Scientist: The target is a DUF3263 domain-containing protein from an unclassified Brevibacterium, possibly one domain of it: MVPGTVNELSAHDRLILVLEKTALSAAAREELCRRINLPVEKYTVVLEGLVDTDAAYSYAPDVVDRVRR

The starting design is an 86-residue minibinder: SRRRLRRRLRRFLIELIRAFLRALRRRSRREYERYKEIVKEVEEIIEELSIESLIFAAAFFLVLLAERVDPRLFRRFRRRFRRIIQ

Computed backbone of the complex, before any changes:
Amino acid sequence: MVPGTVNELSAHDRLILVLEKTALSAAAREELCRRINLPVEKYTVVLEGLVDTDAAYSYAPDVVDRVRR
Amino acid sequence: SRRRLRRRLRRFLIELIRAFLRALRRRSRREYERYKEIVKEVEEIIEELSIESLIFAAAFFLVLLAERVDPRLFRRFRRRFRRIIQ
Repeated sequence: MVPGTVNELSAHDRLILVLEKTALSAAAREELCRRINLPVEKYTVVLEGLVDTDAAYSYAPDVVDRVRR
Repeated sequence: SRRRLRRRLRRFLIELIRAFLRALRRRSRREYERYKEIVKEVEEIIEELSIESLIFAAAFFLVLLAERVDPRLFRRFRRRFRRIIQ
């Protein structure tokens, strides 16, 4: 195993990155978070931490570029 | 059982995604082609998803369905989703 490979991303992490390609509106993101009983602030922290990894950049560079700006 | 619940959620998600794409195709060919690629990526990992991840994905597509397509179809799928995850 080479550090920074796709093997570092869980299936859930990959799911987040794939679904973030839809670029939900802020209102829709709040609705999603409400439905899964997750504060939107907590979701945002998770996403920001995820996009800060080399593995996420390799997997979904467009999502990472969007979220990092 | 958790294995049975996982199987029900996976089946539900597949049905929801198919309904979403069919309805989207009627509204926008460009959006349909874009979302078809996203759905393909979800399908590639669907067998690896935990119960919690399947719930997240289903809720996500329910929100997309309500936002982009059809509130009647959304309400029908929301009702089924609630029965599954009670």

How does it sit?

Colleague: Its second and third helices form most of the interface. Binder F56, F60 and V63 cover a hydrophobic patch around target L19 and L32, while binder E41 and E48 form salt bridges with target K21 and R14. All structures and binding outcomes here are computed, not measured.

Scientist: Does the mutation F56→I give better affinity than the starting design has?

Colleague: No, far poorer predicted affinity. Phenylalanine nestles among target H12, L15, I16, L19, L32, I36 and Y43. Isoleucine reaches only I36, apparently leaving the pocket underfilled.

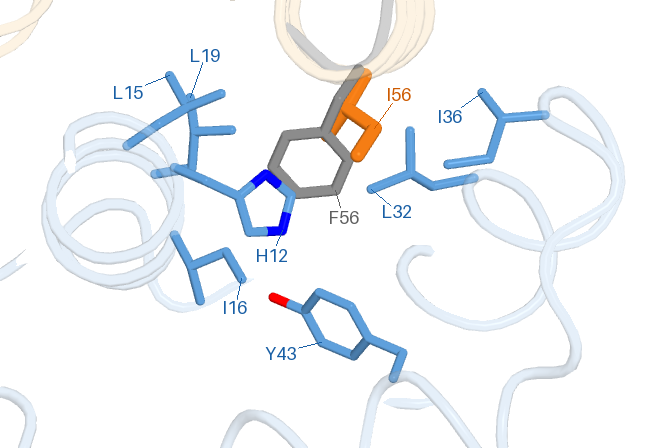
F56→I beside target L15, I36 and Y43, with the old side chain gray, the new orange and target residues blue. These views use one predicted model apiece and draw its polar contacts as dashes; the text follows the consensus of the predictions, so the two can differ.

Scientist: Would R68→V be a step backward?

Colleague: No, the prediction is more like standing still. Arginine only grazes target T22 and A23, so probably little is lost when valine makes no lasting contact.

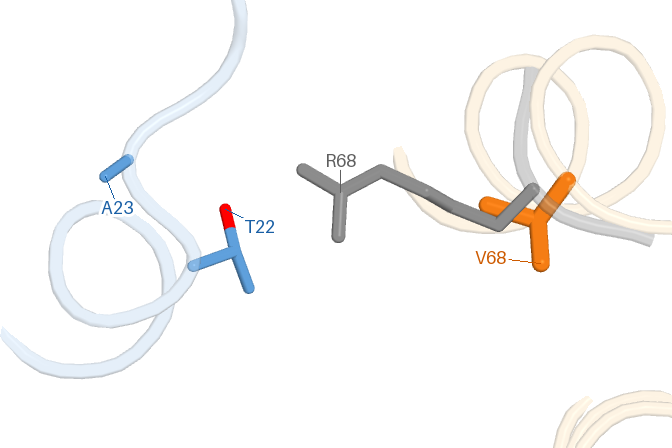
R68→V beside target T22 and A23.

Scientist: Does S53→V help or hurt?

Colleague: It hurts predicted binding badly. Valine rests against target H12 but cannot make serine's hydrogen bond to it, and binder F56 loses target H12 and I16. The small hydroxyl may help seat this end of the helix.

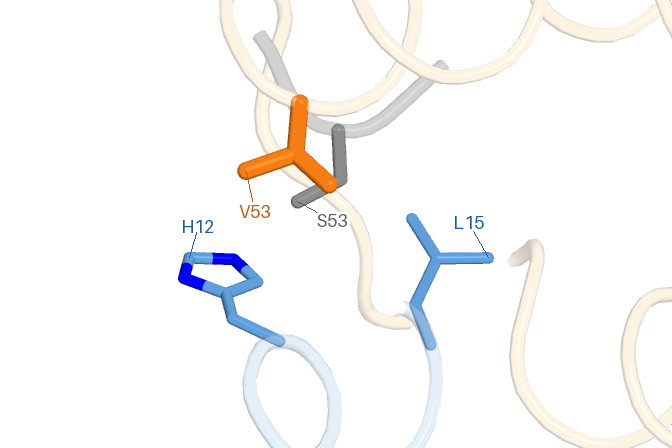
S53→V beside target H12 and L15.

Scientist: Is binding worse or better with F60→R?

Colleague: Worse, as modelled. Phenylalanine lies against target L19, T22, L24 and L32. Arginine keeps the leucine contacts and adds hydrogen bonds to target L19 and T22 and a salt bridge to E20. Putting a charge among leucines, near target R29, may outweigh those gains.

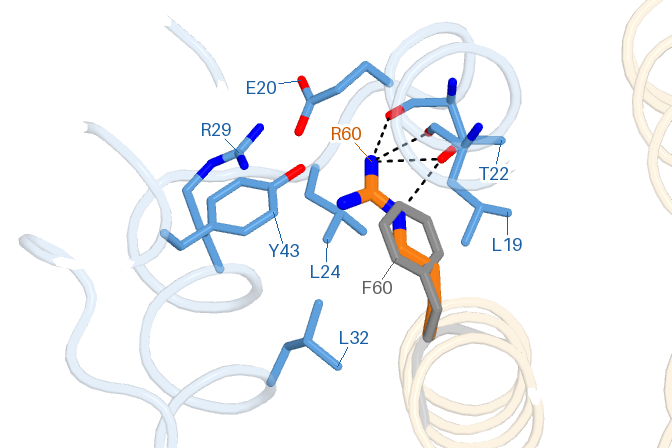
F60→R beside target L19, E20, T22 and R29.

Scientist: Does V63→Y give better affinity than the incumbent, still the starting design?

Colleague: No, much poorer computed affinity. Tyrosine keeps valine's contacts with target A28, E31 and L32 and reaches R35, but binder V42, F56 and L64 lose contacts elsewhere. Its bulk may shift the binder.

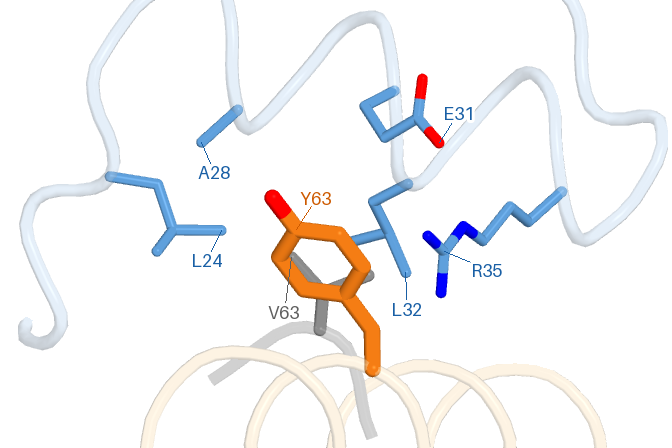
V63→Y beside target A28, E31, L32 and R35.

Scientist: Would F60→M be a step backward?

Colleague: Yes, predicted binding worsens sharply. Methionine retains the target leucines but misses T22, and binder V42 and F56 lose some packing. In this design, a flexible chain seems a poor substitute for the ring.

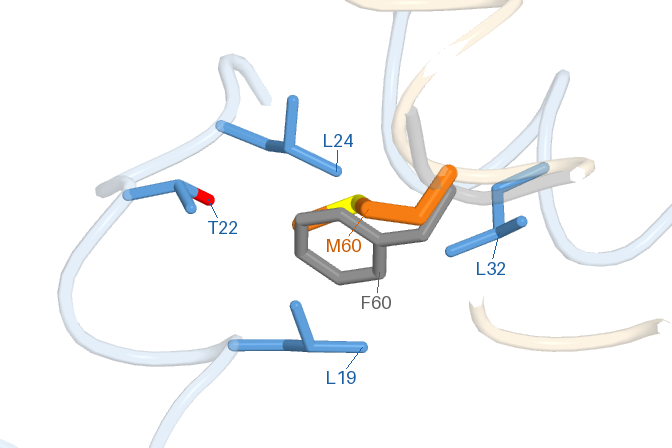
F60→M beside target L19, T22, L24 and L32.

Scientist: Does A57→I help or hurt?

Colleague: It is predicted to hurt greatly. Alanine sits against target L15, perhaps with no room for more. This candidate cannot be placed reliably, so crowding remains a guess.

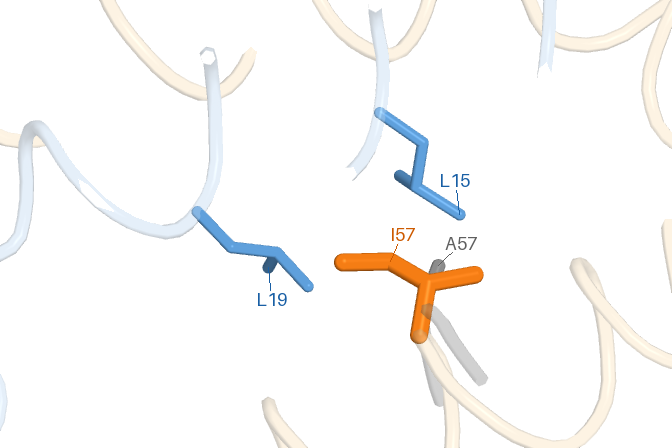
A57→I beside target L15 and L19.

Scientist: Is binding worse or better with F56→R?

Colleague: Far worse in the prediction. No trustworthy arrangement emerges, but phenylalanine's largely hydrophobic pocket would plausibly resist a buried charge.

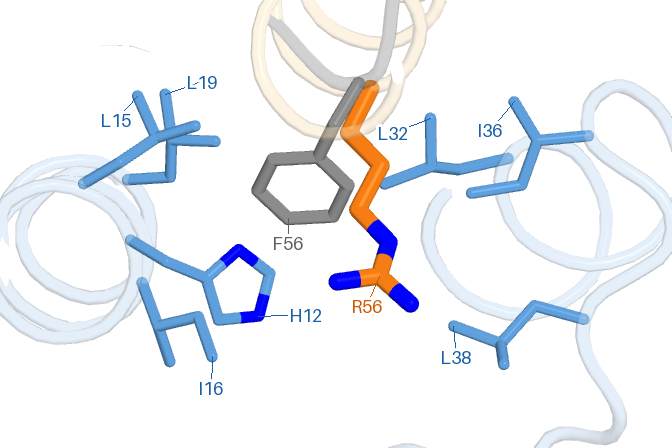
F56→R beside target L15, I16, L19 and I36.

Scientist: Does F60→V improve on the incumbent's affinity?

Colleague: No, expected affinity is far poorer. Of the ring's partners, valine keeps only target L19, and binder F56 slips off target H12 and L15. Shrinking this side chain seems to loosen its neighbour too.

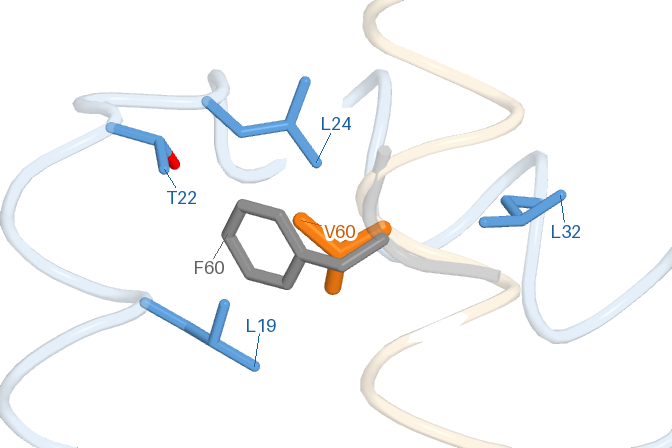
F60→V beside target L19, T22, L24 and L32.

Scientist: Would F56→Y be a step backward?

Colleague: No, a predicted step forward. Tyrosine keeps the pocket contacts except target L32 and adds a hydrogen bond to target Y43. It probably gains by filling the pocket while finding a partner for its hydroxyl. This candidate becomes the incumbent.

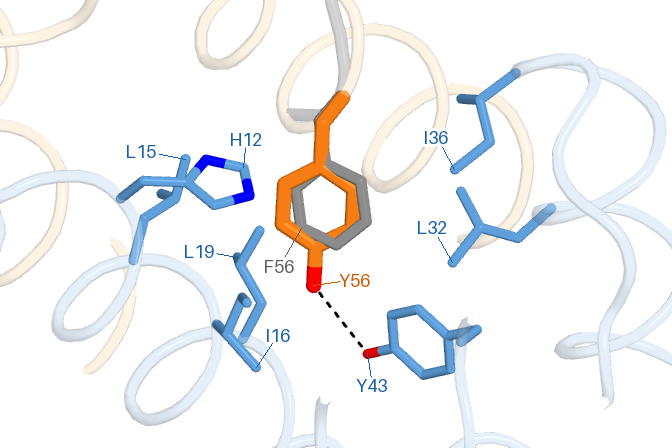
F56→Y beside target H12, L32 and Y43.

Scientist: With binder Y56 in place, does F60→V help or hurt?

Colleague: It hurts modelled binding severely. Valine touches target L19 and L24 but gives up T22 and L32, while binder Y56 loses target H12, L15 and I16. The tyrosine apparently cannot keep the helix seated by itself.

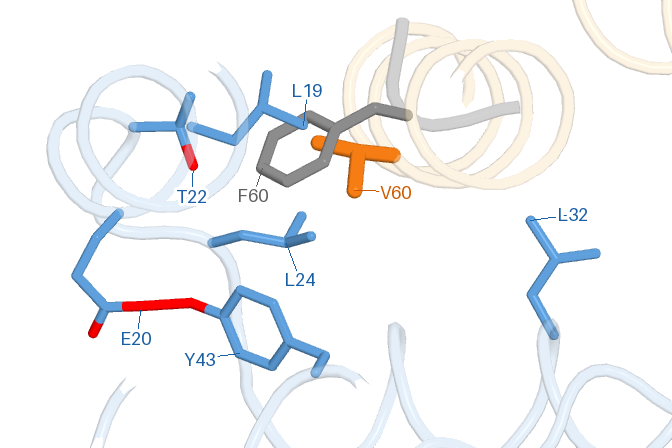
F60→V beside target L19, L24 and L32.

Scientist: Is binding worse or better with F61→W?

Colleague: Neither; it is essentially unchanged in the prediction. Either ring leans on target L19, and the larger finds no new partner. The incumbent keeps F61.

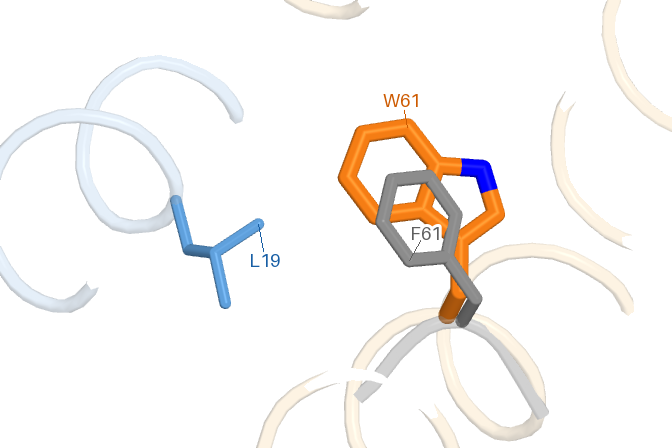
F61→W beside target L19.

Scientist: Does F60→Y give better affinity than the incumbent has?

Colleague: No, far poorer predicted affinity. Tyrosine preserves the ring's contacts and hydrogen-bonds to target T22 and the L19 backbone. However, binder Y56 loses target I16, and binder V63 loses target E31. Accommodating the hydroxyl may disturb the fit, though the contacts hardly explain so large a drop.

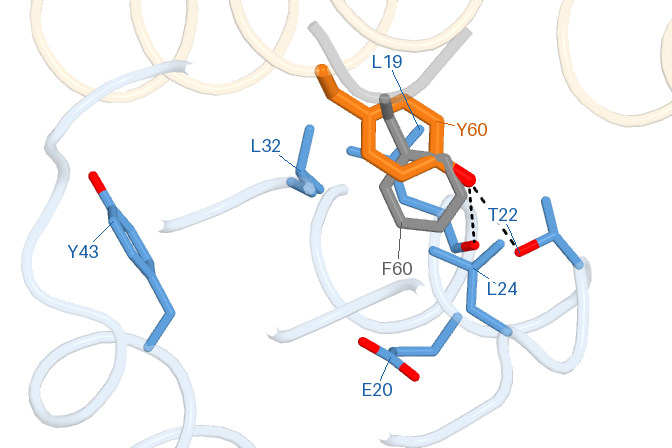
F60→Y beside target L19, T22, L24 and L32.

Scientist: Would E67→Y set the binder back?

Colleague: Yes, computed binding worsens greatly. Glutamate's hydrogen bond to target S25 gives way to packing against target E31, and binder Y56 loses target H12 and L15. That polar link to the target's loop may help align the helix.

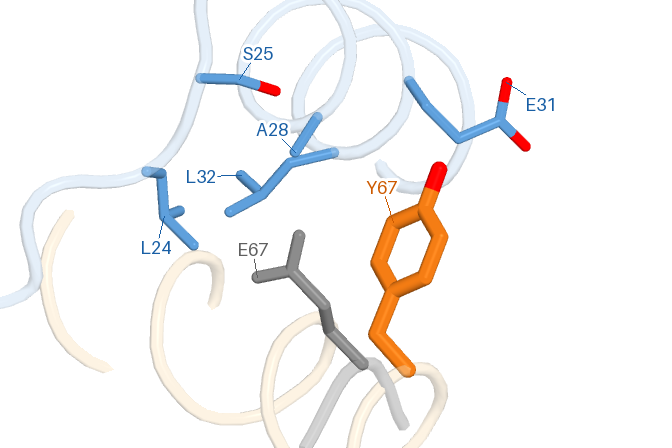
E67→Y beside target S25 and E31.

Scientist: Does A59→E help or hurt?

Colleague: It helps predicted binding. Alanine only brushes target L32, R35 and I36. Glutamate lies along R35 and I36 and forms a salt bridge with that arginine, the likely source of the gain. The incumbent now carries Y56 and E59.

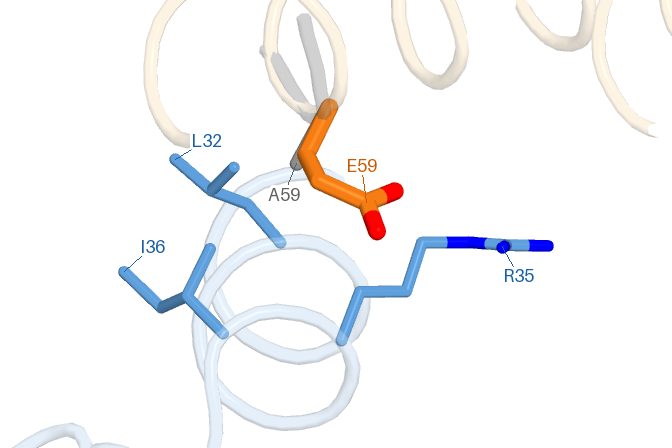
A59→E beside target L32, R35 and I36.

Scientist: On that background, is binding worse or better with F60→V?

Colleague: Neither; it is predicted to be about unchanged. Valine holds target L19 and L32 while losing T22 and L24, but this time binder Y56 keeps its contacts. Binder E59 may steady the helix enough to tolerate the smaller residue. The incumbent retains F60.

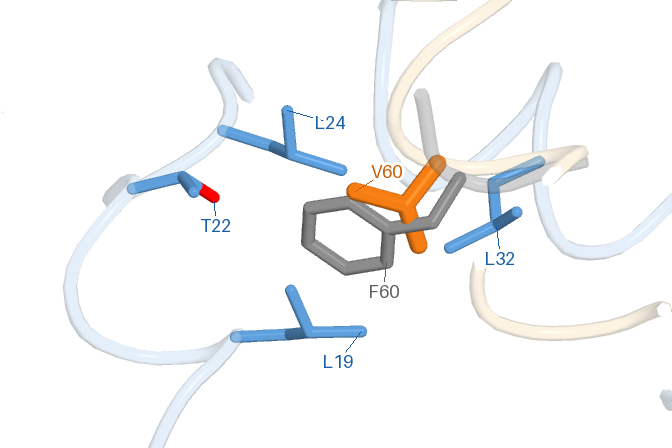
F60→V beside target L19, T22, L24 and L32.

Scientist: Does I85→T give better affinity than the incumbent has?

Colleague: No, about equal modelled affinity. This position is on the binder's fourth helix, and neither side chain consistently touches the target.

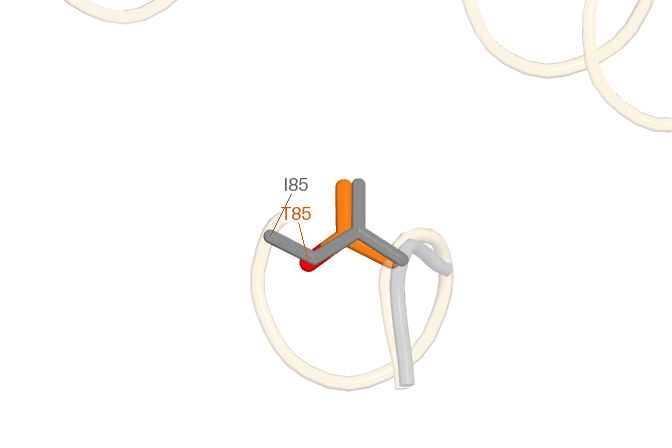
I85→T, with no target residue close enough to draw.

Scientist: Would V63→L be a step backward?

Colleague: Yes, expected binding worsens. Leucine keeps target E31 and L32 but loses A28, and the salt bridge from binder E59 to target R35 disappears. As with tyrosine, a larger residue seems to fit poorly here.

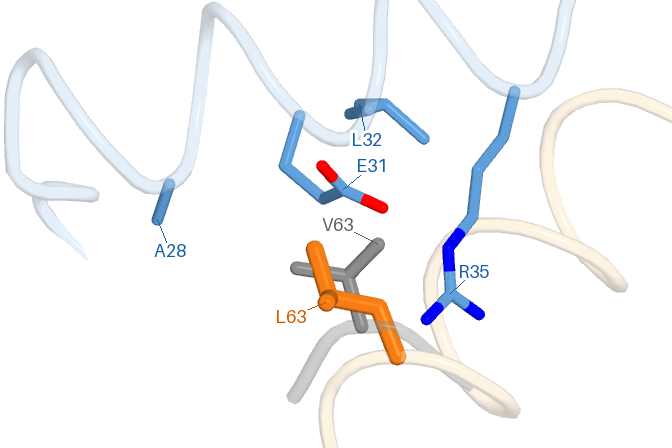
V63→L beside target A28, E31, L32 and R35.

Scientist: Does E59→D help or hurt?

Colleague: Neither, by prediction. Aspartate preserves the packing against target R35 and I36 and the salt bridge, suggesting that charge matters more than length. The incumbent keeps E59.

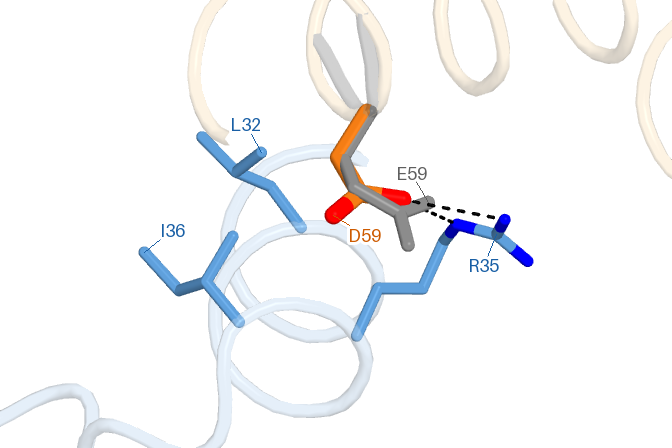
E59→D beside target L32, R35 and I36.

Scientist: Which design is best overall?

Colleague: The one carrying F56→Y and A59→E, predicted to bind far better than the start, with a confidently modelled interface: SRRRLRRRLRRFLIELIRAFLRALRRRSRREYERYKEIVKEVEEIIEELSIESLIYAAEFFLVLLAERVDPRLFRRFRRRFRRIIQ

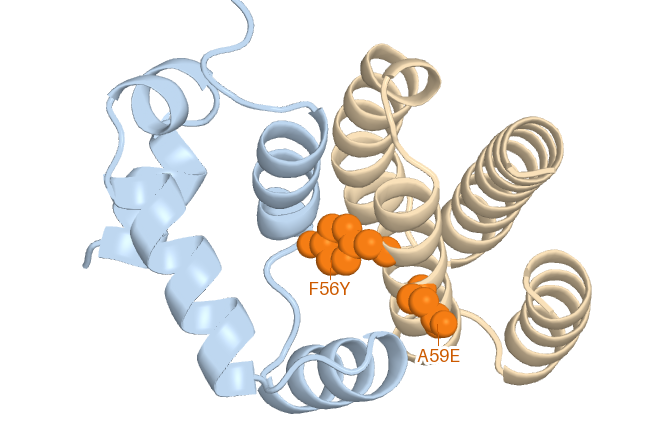
The final complex, with the target pale blue, the binder pale orange and side chains differing from the start as orange spheres.

Scientist: What does this target want from a binder?

Colleague: The predictions favor a helix that fills the hydrophobic patch and pairs with the polar groups around it. On the binder, that means tyrosine at 56, reaching target Y43, and an acidic residue at 59, facing target R35. Phenylalanine is the dependable choice at binder position 60: arginine, methionine and tyrosine fare worse where tried, and valine is tolerated only once E59 is present.

They also favor keeping binder A57 and V63 small, and S53 and E67 able to hydrogen-bond to target H12 and S25. The changes tried at binder positions 61, 68 and 85 matter little. They argue against losing the ring at 56, adding bulk at 57 or 63, and gaining local contacts at the expense of neighbouring packing.